A minibinder against a bacterial nucleotidyltransferase

The target was a bacterial nucleotidyltransferase, or possibly one domain of it: MSKNHYSDYDEDTTARCERALVTLLGDVGPWGNRIYLAGGLAPRYIVGSLPEGARPHVGTTDVDLVIGLTVDADSDETYRTLENNLRKSGFEPENSFRWKRQVDGVTILVEFMCDTDQVEPGRIFRPKQGLGTKLGAFNVRGAQLIAKDFTEHSLEADRLDDGGRSRVTVRVANILSYTVLKILAFQDRHENKDAYDLIYCLLNFGDGPEDAGRTAANSAIYGAAQVHEATHLLAQRFAAAENDGPHAYANFLAEGSDRDEPARLRQEAVAVVRAFLAAAGF

The starting minibinder: MDDFFDSYDFDFAGEFRFGGGTFRVFRNKNTGRYLVEFDGDWRVMNERAFRRFLRARLARRRR

Backbone model:
């Protein structure tokens, strides 16, 4: 047994999230086609395997696990089914779009997002389900694109309830739809983690940001106006090391650390975005 | 050479002189990928791409 491998702790954290995913998604039936993983541990599935010794995505703390799911605003049945599954599985609402449960001393947070014109971006959407229904979703620009740009992953894990072992198909945002989601979120809420998530995925996708760009160039959403808006914004925010994008990336990595923000991290972010955009043709 | 001492995220992997300029090379400790600087231009490469890059530059060296 090796306690010095970082992956041992990552496997335990990932396993808890995967148990939550199979529990929540195992009973949705045909509504599973309306649910996509786009936050929390989504980068793990987007980038796949990492080189030995590489640091995994910092998507959660050792206390909290976050699962970000997108849900179509048009599907009241999906919201009702998910709420039933959340409650059966011991999740309690922290608010309408964020639900939580303790598992082995770790808090698992499940967050729900949608992309709808029924409310303004940044507002909580609640389906018309009547009195007593609590589940809603945070309205986020770009999330609707994921339905046309995702990958499927087979996932098998023990359920959090007494339902035994279950296998589900998880639909995960692909690199282009994920990038669009993250740069638009960065523009709208100015969080350093959005820049970190974005650069992490582009840097580690396949053989690097050029592979991410080639994948983006072949995406069904490549010609969408919102994609071109987002990639233009990406180019602006990451044009040079002094821009806010590279600073947000480097600052996130420096948080909780005594070290100075490294200039090389900012240059890395610029180089990653430049390579992605060039390979994609943007 | 103060860049050599920022070792939290990168290790310095070397300097290479070519055509009157200097390539500075850093290996990202967290990803194993290379960050290469020349004349203010920065690129990221995996190890295979870096070896090809280095081989191509050495083949064009003038002496």
């Amino acid at each position: 047994m090796s306690k010095n491998h970082y992956s041992d702790y990552d496997e335990d954290t990932t396993a808890r999230c995967e148990r939550a995913l199979v529990t929540l998604l195992g009973d949705v039936g045909p509504w599973g086609n309306r649910i996509y993983l786009a936050g929390g541990l989504a980068p793990r599935y987007i980038v796949g395997s990492l080189p030995e010794g590489a640091r995994p995505h910092v998507g959660t703390t050792d206390v909290d696990l976050v699962i970000g799911l997108t849900v179509d605003a048009d599907s009241d049945e999906t919201y009702r089914t998910l709420e039933n599954n959340l409650r059966k599985s011991g999740f309690e609402p922290e608010n309408s779009f964020r639900w939580k449960r303790q598992v082995d001393g770790v808090t698992i947070l499940v967050e729900f997002m949608c992309d709808t014109d029924q409310v303004e971006p940044g507002r909580i959407f609640r389906p018309k389900q009547g009195l007593g229904t609590k589940l809603g979703a945070f309205n986020v620009r770009g999330a609707q694109l994921i339905a046309k740009d995702f990958t499927e992953h087979s996932l098998e894990a023990d359920r959090l309830d007494d339902g035994g072992r279950s296998r589900v198909t998880v639909r995960v945002a692909n690199i282009l739809s994920y990038t669009v989601l993250k740069i638009l979120a960065f523009q709208d809420r100015h969080e350093n983690k959005d820049a970190y998530d974005l650069i992490y995925c582009l840097l580690n996708f396949g053989d690097g940001p050029e592979d991410a760009g080639r994948t983006a160039a072949n995406s069904a959403i490549y010609g969408a106006a919102q994609v071109h808006e987002a990639t233009h914004l990406l180019a602006q925010r990451f044009a040079a090391a002094e821009n806010d994008g590279p600073h947000a990336y480097a600052n996130f990595l420096a948080e909780g650390s005594d070290r100075d923000e490294p200039a090389r991290l900012r240059q890395e972010a610029v180089a990653v975005v430049r390579a992605f955009l060039a390979a994609a043709g943007f | 050479m103060d860049d050599f001492f920022d070792s939290y995220d990168f290790d310095f992997a070397g300097e290479f002189r070519f055509g009157g300029g200097t390539f500075r090379v850093f290996r990202n400790k967290n990803t194993g990928r290379y960050l290469v600087e020349f004349d203010g231009d920065w690129r990221v490469m995996n190890e295979r791409a870096f070896r090809r890059f280095l081989r191509a530059r050495l083949a064009r060296r003038r002496r």

Every structure and every verdict on binding below came from a computed prediction of the interface, not from a measurement.

Round 1 made the substitutions M1P, F26W and A49Q. The binder's F26, on strand 2, lay against target R264, while loop residue M1 and helix residue A49 had no lasting contact. Predicted affinity rose, and all three were carried forward. W26 still rested on R264, P1 stayed free, Q49 hydrogen-bonded to the backbone of target D207, and binder R33 gained a hydrogen bond to target N204. A broader ring against the arginine or the added bonds could have helped.

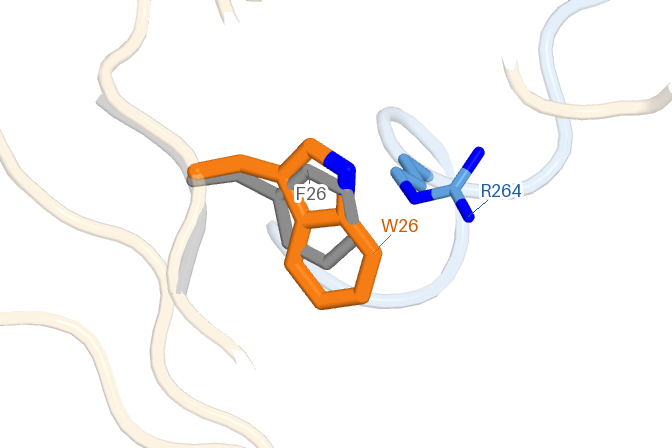
F26W beside target R264, with the old side chain in gray, the new one in orange and the target in blue. The close-ups each come from a single predicted structure, whose polar contacts are dashed; the text follows the consensus of the predictions, so the two can differ.

Round 2 combined W26D, L35A and W42Y on strands 2, 3 and 4. All three original residues touched target R264; L35 also met E268, and W42 packed against and hydrogen-bonded to Q267. Computed binding went down sharply, and the variant could not be placed reliably. Shrinking three side chains around one arginine probably removed too much packing surface, although their separate effects were unresolved.

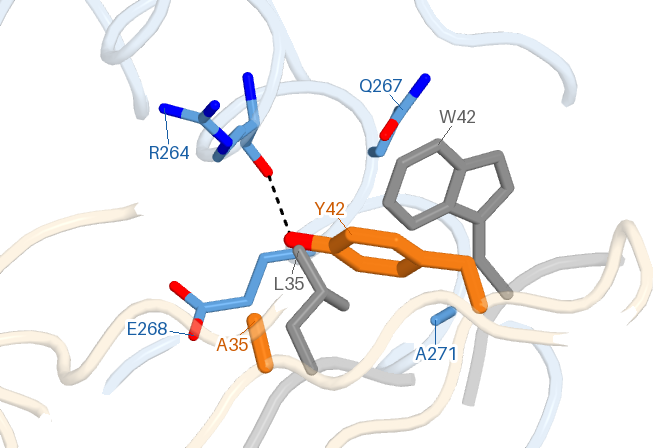
W42Y and L35A with target R264, Q267, E268 and A271.

Round 3 tried D6H, V44L and Q49M. The binder's loop residue D6 formed a salt bridge with target R264, V44 on strand 4 sat against target L203 and V272, and Q49 bonded to the D207 backbone. The result was a large predicted loss. No dependable complex emerged, so the loss of two polar links and crowding by the longer leucine were both possible causes.

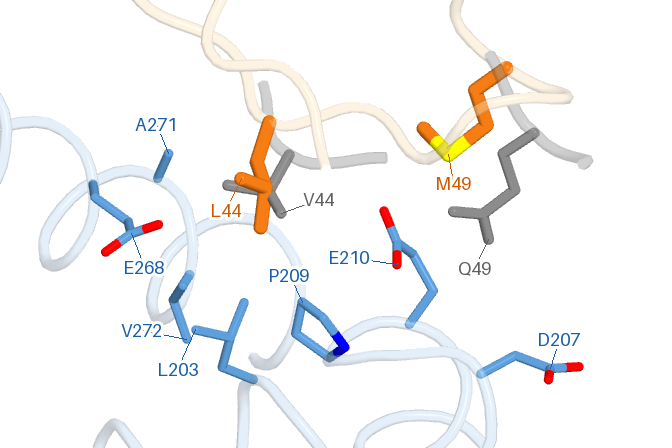
V44L and Q49M among target residues including L203, D207, P209 and V272.

Round 4 introduced D2N, F5K and N46K. Binder loop residues D2 and F5 grazed target R264 and D260 respectively, and N46, on strand 4, hydrogen-bonded to the backbone of target D207. The variant scored below the best design so far. K46 formed a salt bridge with D207, but binder D3 and D6 both lost theirs with R264, D3 making a backbone hydrogen bond instead. The new charge pair apparently did not repay what the loop gave up.

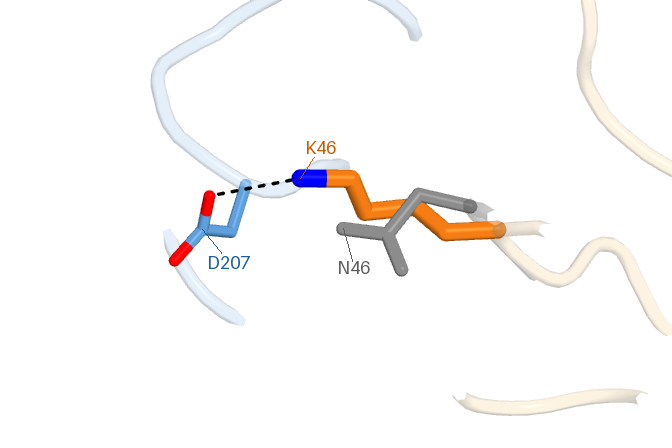
N46K next to target D207.

Round 5 paired D6N with L35D. In the binder, D6 offered a negative charge to target R264, and L35 packed against R264 and E268. Predicted affinity fell steeply, leaving no trustworthy arrangement of the chains. An aspartate at position 35 would have replaced nonpolar packing with a charge beside the acidic E268, a plausible penalty on top of neutralizing D6.

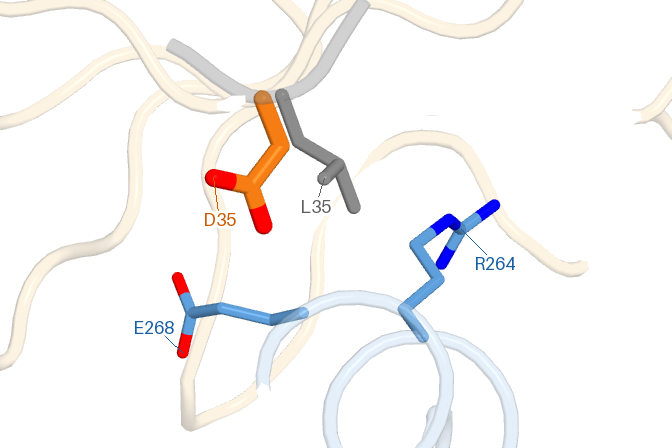
L35D with target R264 and E268.

Round 6 made D6Y, Y8R and R33K. Besides the bridge from D6 to target R264, this involved binder loop residue Y8, which leaned on target R259, and R33 on strand 3, which touched target L203 and bonded to N204. The set was predicted to be harmful. K33 packed against L203 and N204 and bonded to the L203 backbone, but Y6 had no lasting contact, R8 only brushed target A254, and binder D3 lost its bridge to R264. The loosened loop seemed a likelier cause than the lysine.

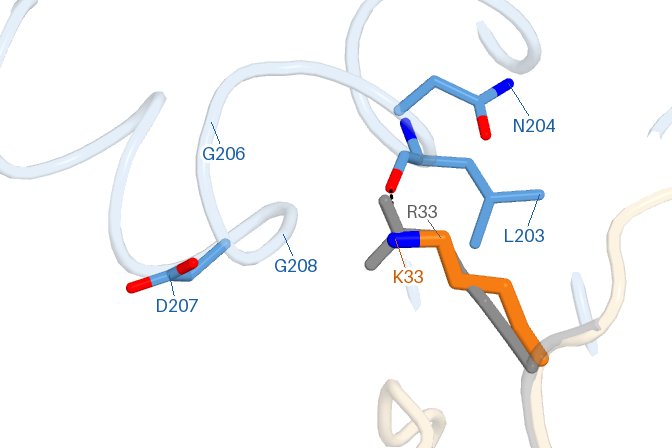
R33K with target L203, N204, G206, D207 and G208.

Round 7 tested F10K and K29Y. The binder's F10, on strand 1, covered target R264 and L265, whereas loop residue K29 had no regular partner. Computed binding dropped a long way, and the binder's position became uncertain. The likelier reason was the exchange of an aromatic ring for a positive charge beside an arginine and a leucine, though K29Y could have contributed.

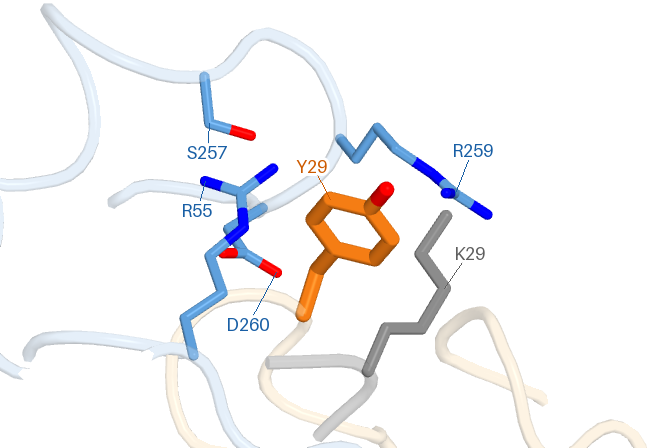
K29Y with target R55, S257, R259 and D260.

Round 8 brought D6G and R43Y. Binder D6 was paired with target R264, while R43, on strand 4, only skimmed target E210 and A271. A predicted loss followed. G6 made no lasting contact and Y43 just reached A271. The binder's D3, R33 and Q49 lost polar links, and its D9 gained a backbone hydrogen bond to target E261 that brought the two acids close. Glycine may have let the loop slip into a less favorable shape.

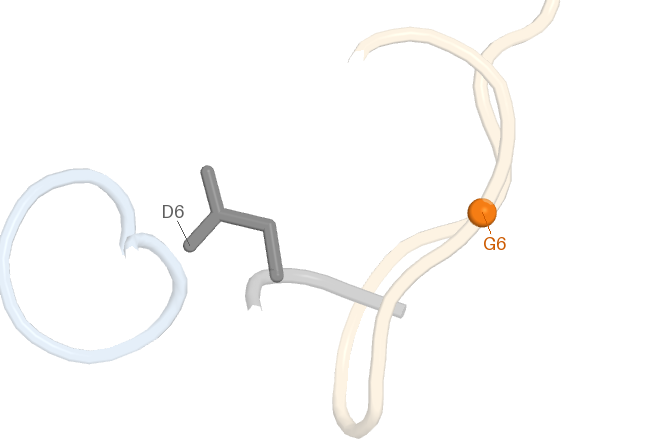
D6G, with the old binder laid onto the new pose and no target residue near enough to draw.

Round 9 substituted D6L, T31D and R48I. Binder D6 and helix residue R48 formed salt bridges with target R264 and D207 respectively, and loop residue T31 rested on target L203. This variant scored far below the best design so far and had no credible placement. Removing both bridges while setting a charge against a leucine probably weakened several parts of the interface together.

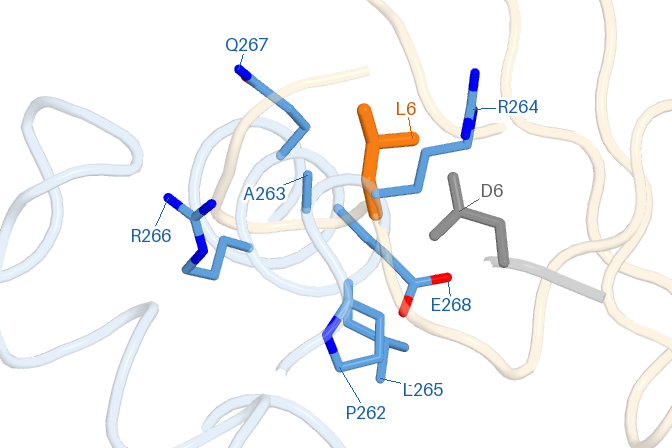
D6L laid onto the earlier design's pose, with target residues P262 through E268.

Round 10 tried N28L, W42F and R43M. The binder's N28, on strand 2, hydrogen-bonded to target E268, W42 engaged target R264 and Q267, and R43 lay at the margin near E210 and A271. Together they were predicted to be very harmful, and the modelled complex was unreliable. Neither leucine nor phenylalanine could supply the side-chain hydrogen bond it replaced, which may have left polar target groups unpartnered.

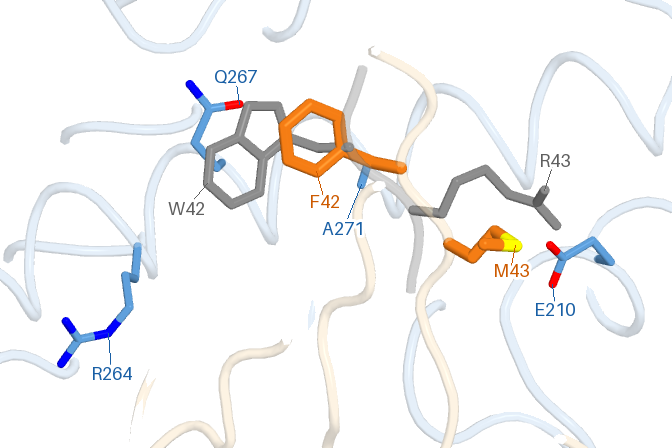
W42F and R43M with target E210, R264, Q267 and A271.

Round 11 combined F10I, D41Y and W42Q. Binder F10 and W42 both lay against target R264, also touching L265 and Q267 respectively, and D41 on strand 4 just reached target R274. Predicted affinity fell heavily. There was no reliable structure to inspect, but the removal of two aromatic rings around R264 offered a reasonable explanation.

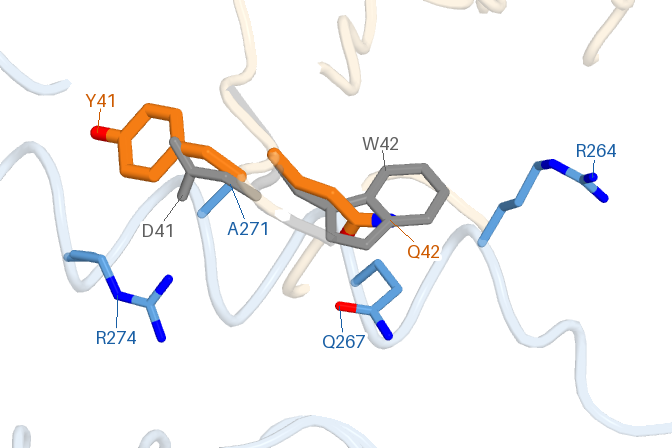
W42Q and D41Y laid onto the earlier design's pose, with target R264, Q267, A271 and R274.

Round 12, still built on the round 1 design, made G32K and W42Y. The binder's G32, on strand 3, had no lasting contact; W42 packed against target R264 and Q267 and bonded to the latter. Computed binding went up, and both substitutions were kept. K32 lay along target loop residues P51, G53 and A54, while Y42 retained only the packing on Q267. Binder D6 let go of R264, D3 gained a backbone hydrogen bond to it, and N46 gained a bond to target D207. The lysine's long side chain probably helped by covering new surface. Tyrosine was evidently tolerated at position 42, which pointed to W26D or L35A as the trouble in round 2.

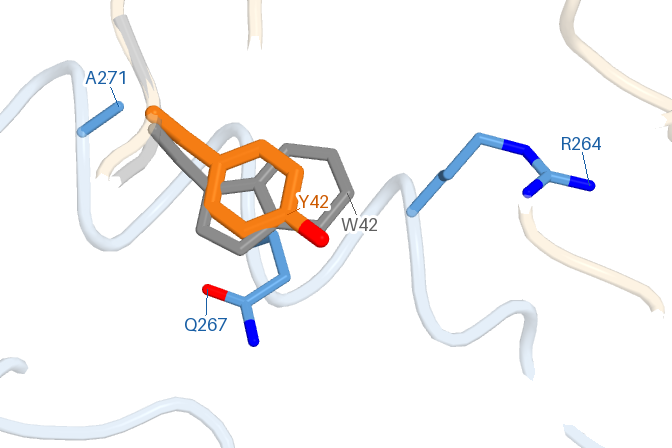
W42Y with target R264, Q267 and A271.

Round 13 introduced Y8S, D9I and N46S. In the binder's loop, Y8 leaned on target R259, and D9 formed a salt bridge with that arginine and touched target L265; N46 bonded to target D207. The variant scored above the best design so far and replaced it. I9 packed against target L253, E261 and L265 and made a backbone hydrogen bond to E261. S8 only grazed E261, and S46 kept a bond to D207. A branched hydrocarbon likely suited the two leucines and the nearby glutamate better than an acid had.

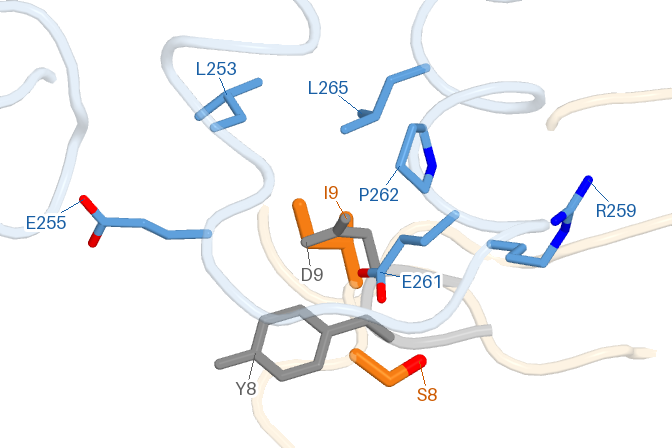
D9I and Y8S among target residues including L253, R259, E261 and L265.

Round 14 tested I9E and K32I. Binder I9 sat against target L253, E261 and L265, and K32 against target P51, G53 and A54. The pair brought a predicted loss and was dropped. E9 formed a salt bridge with target R55 and still touched L265, but left L253 and E261. I32 kept the lysine's packing partners, while binder R33 lost a hydrogen bond to the backbone of target G206. The reduced packing at position 9 seemed the main cost, although neither substitution was tested alone.

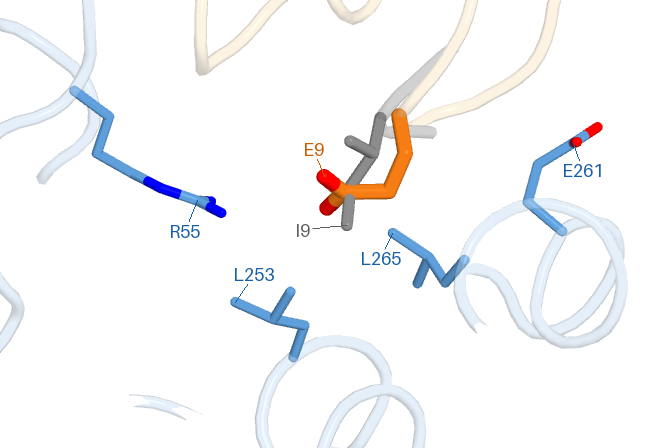
I9E with target R55, L253, E261 and L265.

The best design overall came from round 13 and scored far above the start, carrying M1P, Y8S, D9I, F26W, G32K, W42Y, N46S and A49Q: PDDFFDSSIFDFAGEFRFGGGTFRVWRNKNTKRYLVEFDGDYRVMSERQFRRFLRARLARRRR

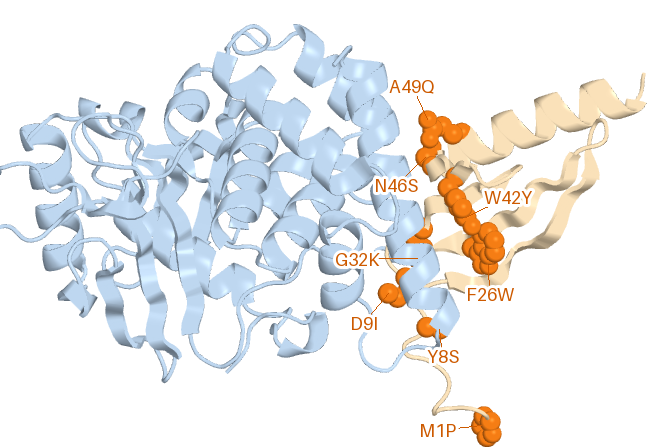
The final complex, with the target in pale blue, the binder in pale orange and side chains that differ from the start as orange spheres.

Against this target, the predictions favored aromatic and aliphatic side chains along the target helix from E261 to V272. In the binder, that meant a branched nonpolar residue at 9, aromatic rings at 10 and 26 and leucine at 35 around target R264, tyrosine or tryptophan at 42 against Q267, and valine at 44 against L203 and V272. A side chain at binder position 32 extended the packing to the target's P51 to A54 loop.

Polar contacts surrounded this core in the favored model. Binder N28 bonded to target E268, the N30 backbone to that of R55, and R33 to the backbone of G206 and D207. Binder S46 and R48 engaged target D207, and R43 paired with E210. The predictions went against variants that placed charges at binder positions 9, 10, 26, 31 or 35, or stripped several polar links at once, and new salt bridges did not rescue variants that lost packing. Every variant that replaced binder D6 also fared worse, although its contacts did not fully explain this, since the best design lacked its salt bridge. Because substitutions always came in groups, each of these preferences remained an inference.